# Mutating a minibinder against a DcrB-related protein

The target is a DcrB-related protein from a Thermoleophilia bacterium.

Target sequence: MQKLRANDYEVNFLEGWRDASQVVLIGPERPVFTPNVQIHREPLPELELDAFFREQRSELAGLDGFRLLEHGDKLLGGQKALYHAYSWELPNQPGIRLRQLQYATSHAGTLFTITCSALEQDWEQVEAGFEMTLAGFAWV

Starting binder: MDRELYKVRVQDLLFRIMLLMLRLKRRFGGSDVFFDAQERFQQLEDLANNAEPGDEDKVFDKAQQFHDELREFLRRR

Predicted structure:
Amino acid sequence: MQKLRANDYEVNFLEGWRDASQVVLIGPERPVFTPNVQIHREPLPELELDAFFREQRSELAGLDGFRLLEHGDKLLGGQKALYHAYSWELPNQPGIRLRQLQYATSHAGTLFTITCSALEQDWEQVEAGFEMTLAGFAWV
Amino acid sequence: MDRELYKVRVQDLLFRIMLLMLRLKRRFGGSDVFFDAQERFQQLEDLANNAEPGDEDKVFDKAQQFHDELREFLRRR
Repeated sequence: MQKLRANDYEVNFLEGWRDASQVVLIGPERPVFTPNVQIHREPLPELELDAFFREQRSELAGLDGFRLLEHGDKLLGGQKALYHAYSWELPNQPGIRLRQLQYATSHAGTLFTITCSALEQDWEQVEAGFEMTLAGFAWV
Repeated sequence: MDRELYKVRVQDLLFRIMLLMLRLKRRFGGSDVFFDAQERFQQLEDLANNAEPGDEDKVFDKAQQFHDELREFLRRR
């Protein structure tokens, strides 16, 4: 019997069933793009995590106006995670750029990704909130 | 799904589809397979961006189905 734990509830589920839950944290609504943080749970890739993330960056490089800002590794909840930050142009919206900061790590047999997204023009306003969210992240 | 959650989630899903479309273009660019998928994606973007109130779940499910179809196609190839 497996167990799913959330902020305000806990439920058991059967062996062979997969926890496909995700977390979506939504910032104050904005006309073009609302800042948000999304945590996804996915099956582990066949590639090692470093290779997986490099391949992800190669695919990202195909985005319109793509700029890699930074990549490396950091602690997330006290565990090593890979990260990259980049910006690219939103489709059909000339001159409007999205900035994203993505973390990835494997934990307890699952690939976790955390993606922080906001318009590049809004990044300074929201960056501290993203940093606080990541700094407060903890495994339970 | 409420409208605010829909907007955030569908934008993320369309982004993930776009990455699959870039992969499809790399492997099948110039083919009818790619051009057909590109047209379907454009129609899906239009549908998602213009979804009427009350259609959020239906539109999201269509986008998810297209995502899963592309992912499976690329996995087999």

All structures and outcomes here are computed predictions, and real binding may differ.

## 1. What happens with tyrosine in place of the binder's Phe15?

The mutant ranks lower than the template, meaning the best design so far, here the starting binder. Phe15 lies against the target's Leu60, Leu63, Trp88 and Gln100, whereas tyrosine keeps only Trp88. The backbone hydrogen bond between binder Val8 and target Gln38 also disappears. The added hydroxyl probably suits this largely nonpolar pocket poorly.

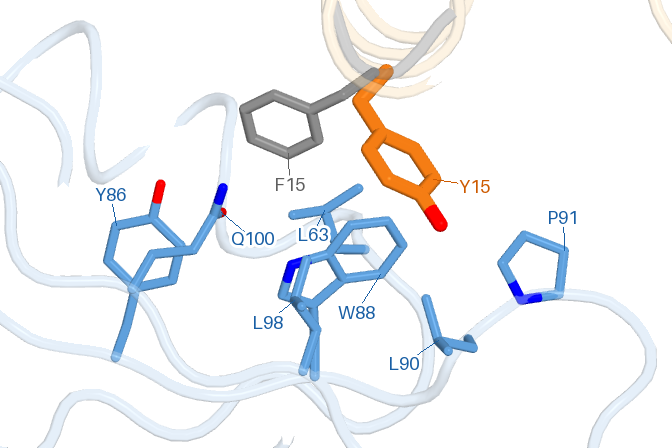
Tyrosine (orange) in place of the binder's Phe15 (gray), with target residues in blue, including Leu63, Trp88 and Gln100. Throughout, dashed lines are the polar contacts of just the one model drawn; a bond that most other predictions lack is treated as absent in the text.

## 2. How does methionine fare in place of the binder's Arg9?

It is predicted to be harmless, but brings no gain, so Arg9 stays. Both side chains touch the target's Val24, suggesting that this contact needs no charge. Hydrogen bonds from binder Val8 and Asp12 to the target are lost without evident cost.

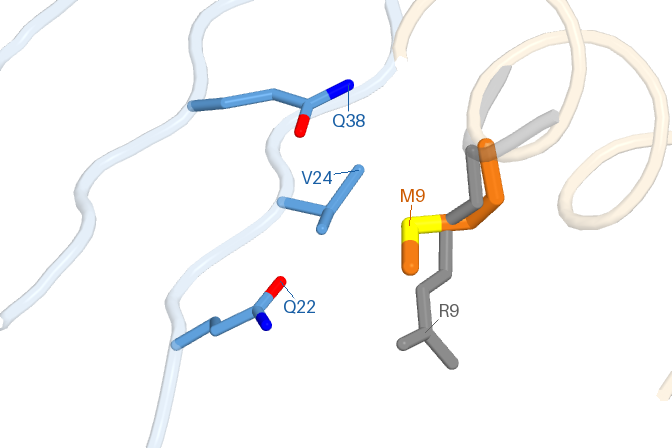
Methionine in place of the binder's Arg9, near target Gln22, Val24 and Gln38.

## 3. What if the binder has leucine in place of Phe15 and serine in place of Leu22?

The pair ranks about level with the template and is not kept. Leucine retains only Leu63 of the target's pocket, and serine trades target Gly62 and Leu63 for Glu59. Contacts shift elsewhere too, including a new hydrogen bond from binder Glu4 to target Thr34. Gains may offset losses, but the mutations cannot be judged separately.

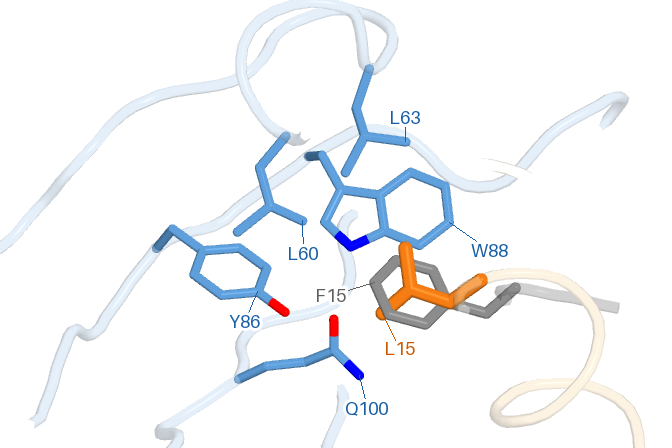
Leucine in place of the binder's Phe15, with target residues including Leu60, Leu63 and Trp88.

## 4. What does lysine do in place of the binder's Glu4?

The prediction hardly moves, and the template stays. Glu4 touches the target's Ile26 but sits near the like charge of target Glu29. Lysine touches both and removes that repulsion, so correcting the charge is apparently not enough.

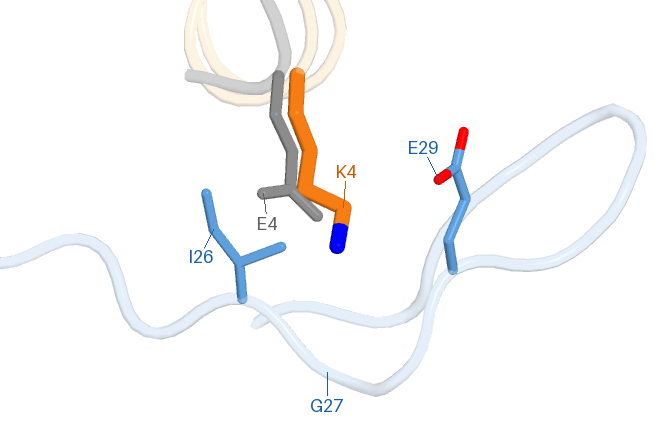
Lysine in place of the binder's Glu4, beside target Ile26, Gly27 and Glu29.

## 5. And leucine in place of the binder's Glu4?

This mutation is predicted to improve binding, and Leu4 enters the template. Leucine keeps the contact with target Ile26 and also rests against Glu29 and Thr34. Given the result with lysine, the likely benefit is the fit of a branched, nonpolar side chain where the target's strand meets a loop.

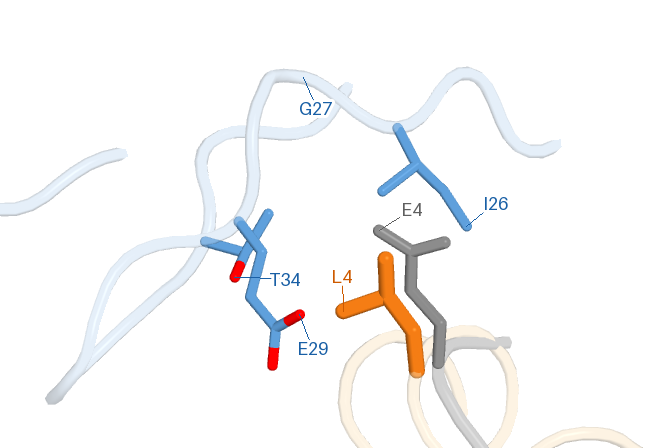
Leucine in place of the binder's Glu4, with target Ile26, Gly27, Glu29 and Thr34.

## 6. What comes of arginine in place of the binder's Gln43?

The mutant ranks about the same and is set aside. At this position on the binder's second helix, neither side chain makes lasting contact with the target, which probably explains the indifference.

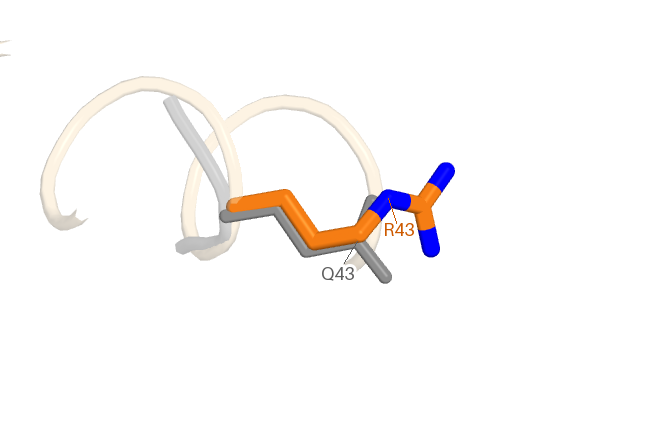
Arginine in place of the binder's Gln43, with no target residue near enough to show.

## 7. How about alanine in place of the binder's Leu4?

It comes out behind in the prediction, so Leu4 remains. Alanine only grazes the target's Ile26 and no longer reaches Glu29 or Thr34. Binder Val8 also loses its contact with target Thr34 and its backbone hydrogen bond with Gln38. Position 4 seems to need bulk as well as nonpolar character.

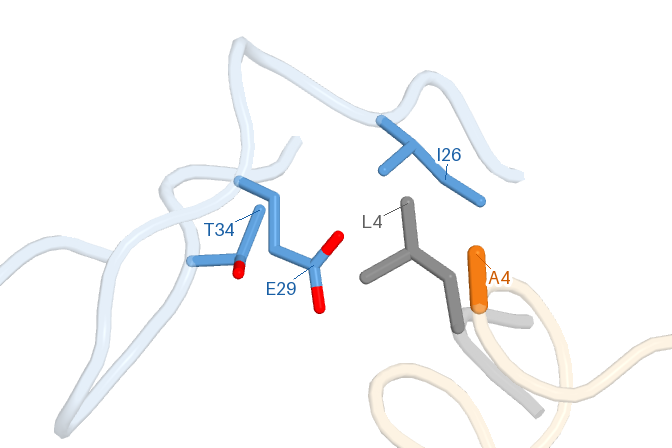
Alanine in place of the binder's Leu4, near target Ile26, Glu29 and Thr34.

## 8. What if the binder carries valine in place of Arg16 and glutamate in place of Arg23?

The mutant ranks far lower and is dropped. In the template, Arg16 touches target His40 and forms a salt bridge with Glu42, while Arg23 pairs with target Glu59. The mutant cannot be placed reliably on the target, so its contacts are unknown. Removing both positive charges and adding a negative one plausibly disfavors this acidic surface, though neither mutation can be blamed alone.

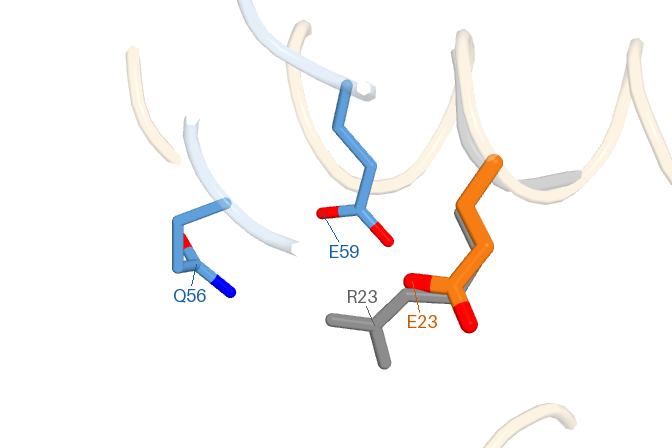
Glutamate in place of the binder's Arg23, with the mutant overlaid on the template's pose near target Gln56 and Glu59.

## 9. What is the effect of methionine in place of the binder's Gln11?

It is predicted to be harmless, and the template is unchanged. Methionine leans on Phe33 in a target loop, as glutamine does, so the greasier side chain finds no new partner.

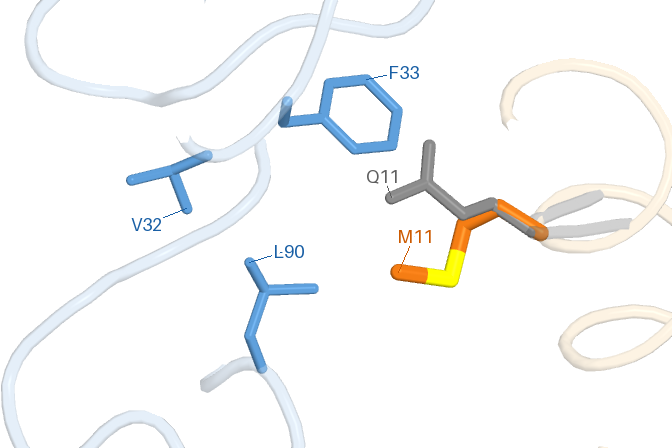
Methionine in place of the binder's Gln11, near target Val32, Phe33 and Leu90.

## 10. How does histidine do in place of the binder's Arg23?

It comes out level in the prediction, and Arg23 stays. The salt bridge with target Glu59 is lost, but histidine still touches that residue and makes a backbone hydrogen bond with it, which may compensate.

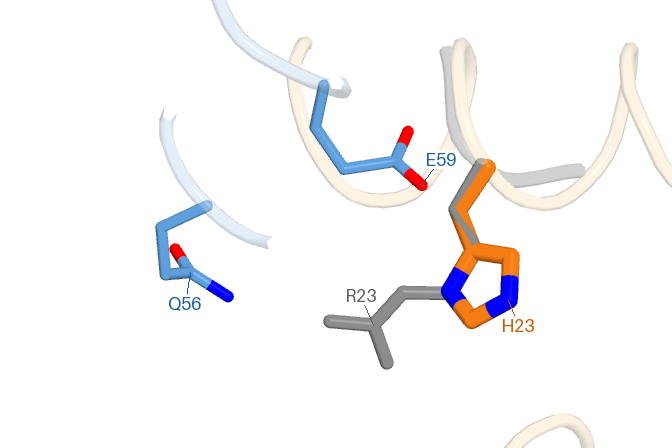
Histidine in place of the binder's Arg23, beside target Gln56 and Glu59.

## 11. What follows from isoleucine in place of Leu22 and arginine in place of Glu45 in the binder?

Together they rank higher, and both join the template. Isoleucine keeps leucine's contacts with Gly62 and Leu63 and adds the target's Glu59. On the binder's second helix, arginine settles against target Pro91, which glutamate only brushes. Either closer fit could account for the gain, since neither mutation is tested alone.

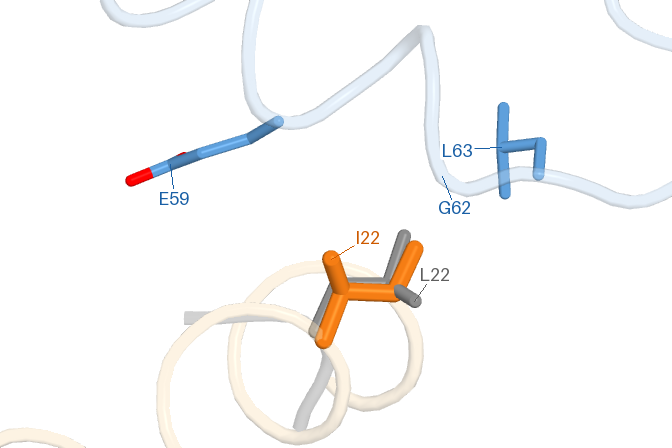
Isoleucine in place of the binder's Leu22, with target Glu59, Gly62 and Leu63.

## 12. What about histidine in place of the binder's Leu4?

This mutation is predicted to impair binding and is not kept. Histidine forms a hydrogen bond with target Glu29 but gives up leucine's contacts with Ile26 and Thr34. The backbone bond between binder Val8 and target Gln38 goes too. A new polar bond seems a poor exchange for leucine's broader fit.

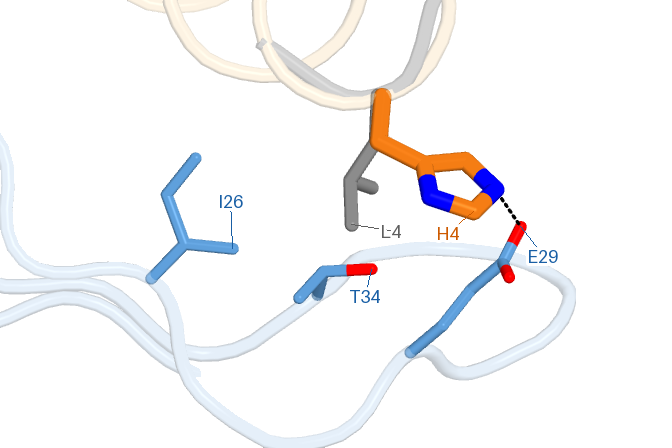
Histidine in place of the binder's Leu4, near target Ile26, Glu29 and Thr34.

## 13. How does the binder fare with phenylalanine in place of Leu5 and valine in place of Phe15?

It comes out far behind in the prediction, and the template stands. Phenylalanine touches target Val24 and Ile26 just as Leu5 does, but valine reaches only Trp88 in the target's pocket. Binder Val8 and Asp12 also lose their hydrogen bonds to the target. An underfilled pocket is a plausible cause, although the larger ring at position 5 may contribute.

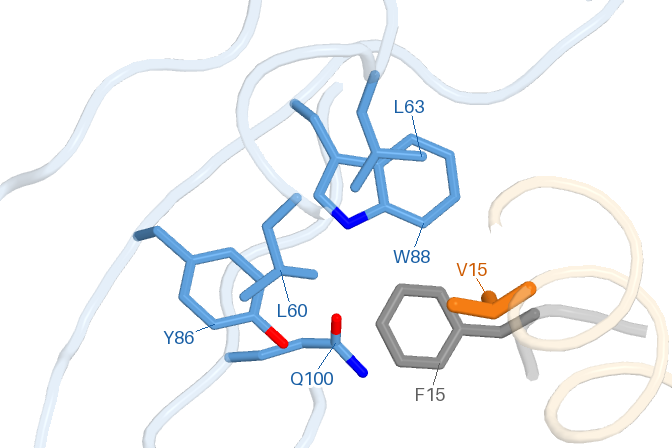
Valine in place of the binder's Phe15, with target residues including Leu60, Trp88 and Gln100.

## 14. What happens with glutamine in place of the binder's Arg23?

The mutant ranks lower, so arginine stays. Glutamine touches target Glu59 and replaces the salt bridge with a neutral hydrogen bond. The lost charge may matter, yet histidine is tolerated in an earlier template, and the contacts do not fully explain the difference.

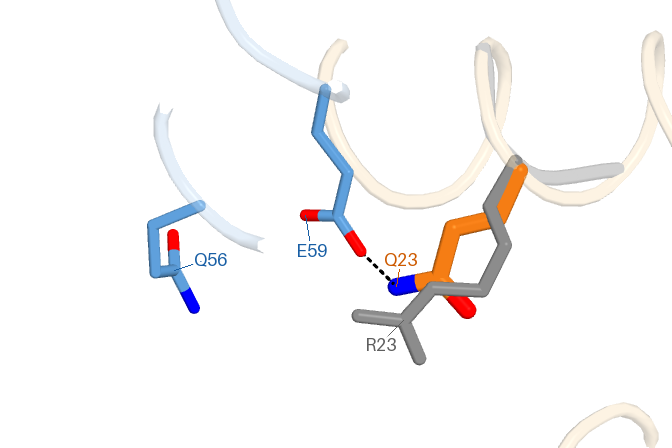
Glutamine in place of the binder's Arg23, beside target Gln56 and Glu59.

## 15. What does tyrosine do in place of the binder's Asp12?

It is predicted to be helpful, and Tyr12 is carried forward. Aspartate touches target Gln38 and hydrogen-bonds to His40. Tyrosine lies against both and extends to target Thr115, where it makes a hydrogen bond instead. Covering more of the target's strands with a polar-tipped ring probably outweighs the contact lost between binder Phe15 and target Leu63.

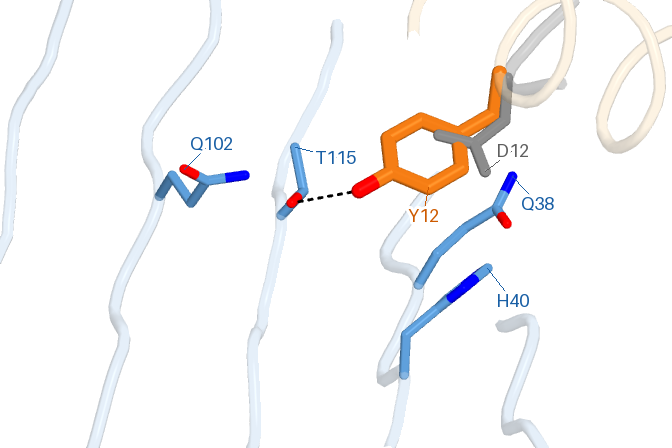
Tyrosine in place of the binder's Asp12, with target Gln38, His40, Gln102 and Thr115.

## 16. And phenylalanine in place of the binder's Leu19?

It is predicted to be very harmful, so Leu19 remains. Leucine nestles against the target's Glu59, Leu60 and Leu63, whereas the ring exchanges Leu63 for Gln56. Binder Arg26 also loses its hydrogen bond to target Ser58. The ring may be too bulky to sit well along this target helix.

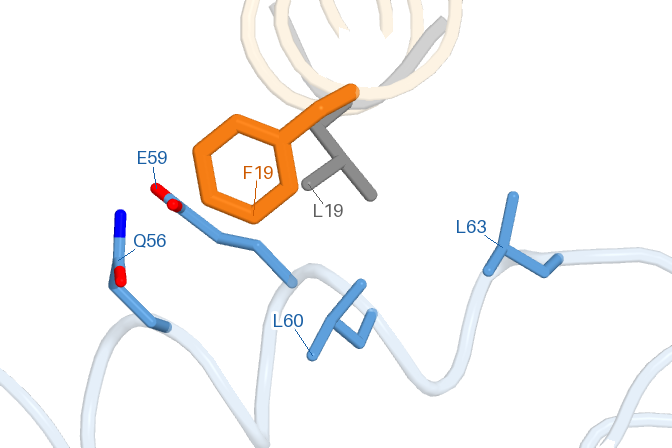
Phenylalanine in place of the binder's Leu19, near target Gln56, Glu59, Leu60 and Leu63.

## 17. What if the binder has phenylalanine in place of Val8 and methionine in place of Arg45?

The pair ranks far lower and is discarded. Phenylalanine keeps valine's contacts, including target Ile26 and Asn36, and adds Val24 and Thr34. However, binder Leu4 loses target Glu29 and Thr34, and binder Leu5 loses target Ile26, as though the ring crowds its neighbors out. Methionine also lets go of target Pro91, so either mutation could be responsible.

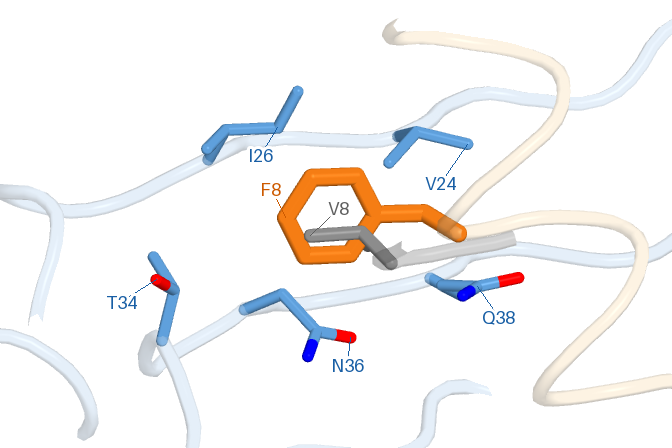
Phenylalanine in place of the binder's Val8, with target residues including Val24, Ile26, Thr34 and Asn36.

## 18. What comes of tryptophan in place of the binder's Gln11?

The mutant ranks about the same, and Gln11 stays. Tryptophan keeps target Phe33 and also reaches Trp88, Leu98 and Ser117, while binder Arg45 loses target Pro91. These changes may cancel, and a wider footprint does not by itself raise the ranking.

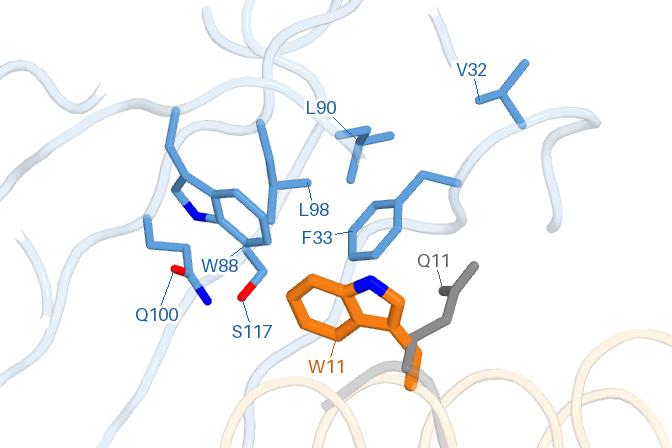
Tryptophan in place of the binder's Gln11, with target residues including Phe33, Trp88, Leu98 and Ser117.

## What does this target want from a binder?

The best design is mutant 15, which ranks far higher than the start and has a confidently predicted interface. It carries leucine in place of Glu4, tyrosine in place of Asp12, isoleucine in place of Leu22 and arginine in place of Glu45.

Final binder: MDRLLYKVRVQYLLFRIMLLMIRLKRRFGGSDVFFDAQERFQQLRDLANNAEPGDEDKVFDKAQQFHDELREFLRRR

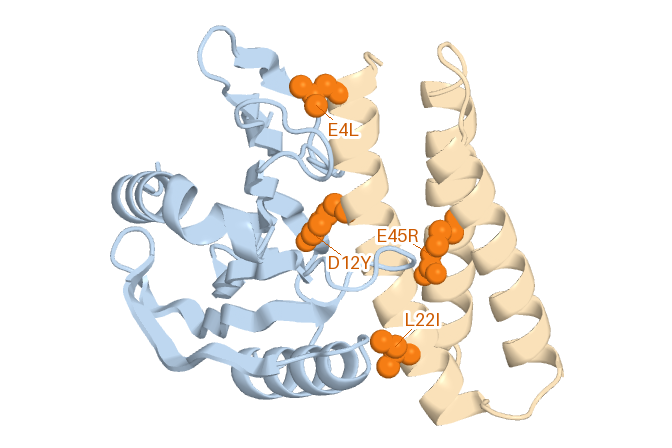
The final complex, with the target in pale blue, the binder in pale orange and the side chains that differ from the start as orange spheres.

The predictions favor an interface carried mainly by the binder's first helix. Facing the target's strands, they favor leucine at position 4, with binder Leu5 and Val8 also gathered around target Ile26, and tyrosine at 12 reaching target Thr115. Phenylalanine at 15 suits the pocket by target Trp88, while branched nonpolar residues at 19 and 22 suit the surface around target Leu63.

Positive side chains complement the target's acidic residues in the final model, where binder Arg23, Arg26 and Arg71 pair with target Glu59, Glu55 and Glu42, although the latter two arginines are never varied. Binder Arg16 rests on target His40, and binder Arg45, favored jointly with Ile22, meets target Pro91. Binder positions 9, 11 and 43 tolerate the substitutions tried.

The predictions argue against alanine or histidine at binder position 4, tyrosine at 15, glutamine at 23 and especially phenylalanine at 19. They also strongly disfavor valine at 16 with glutamate at 23, phenylalanine at 5 with valine at 15, and phenylalanine at 8 with methionine at 45, each judged only as a pair.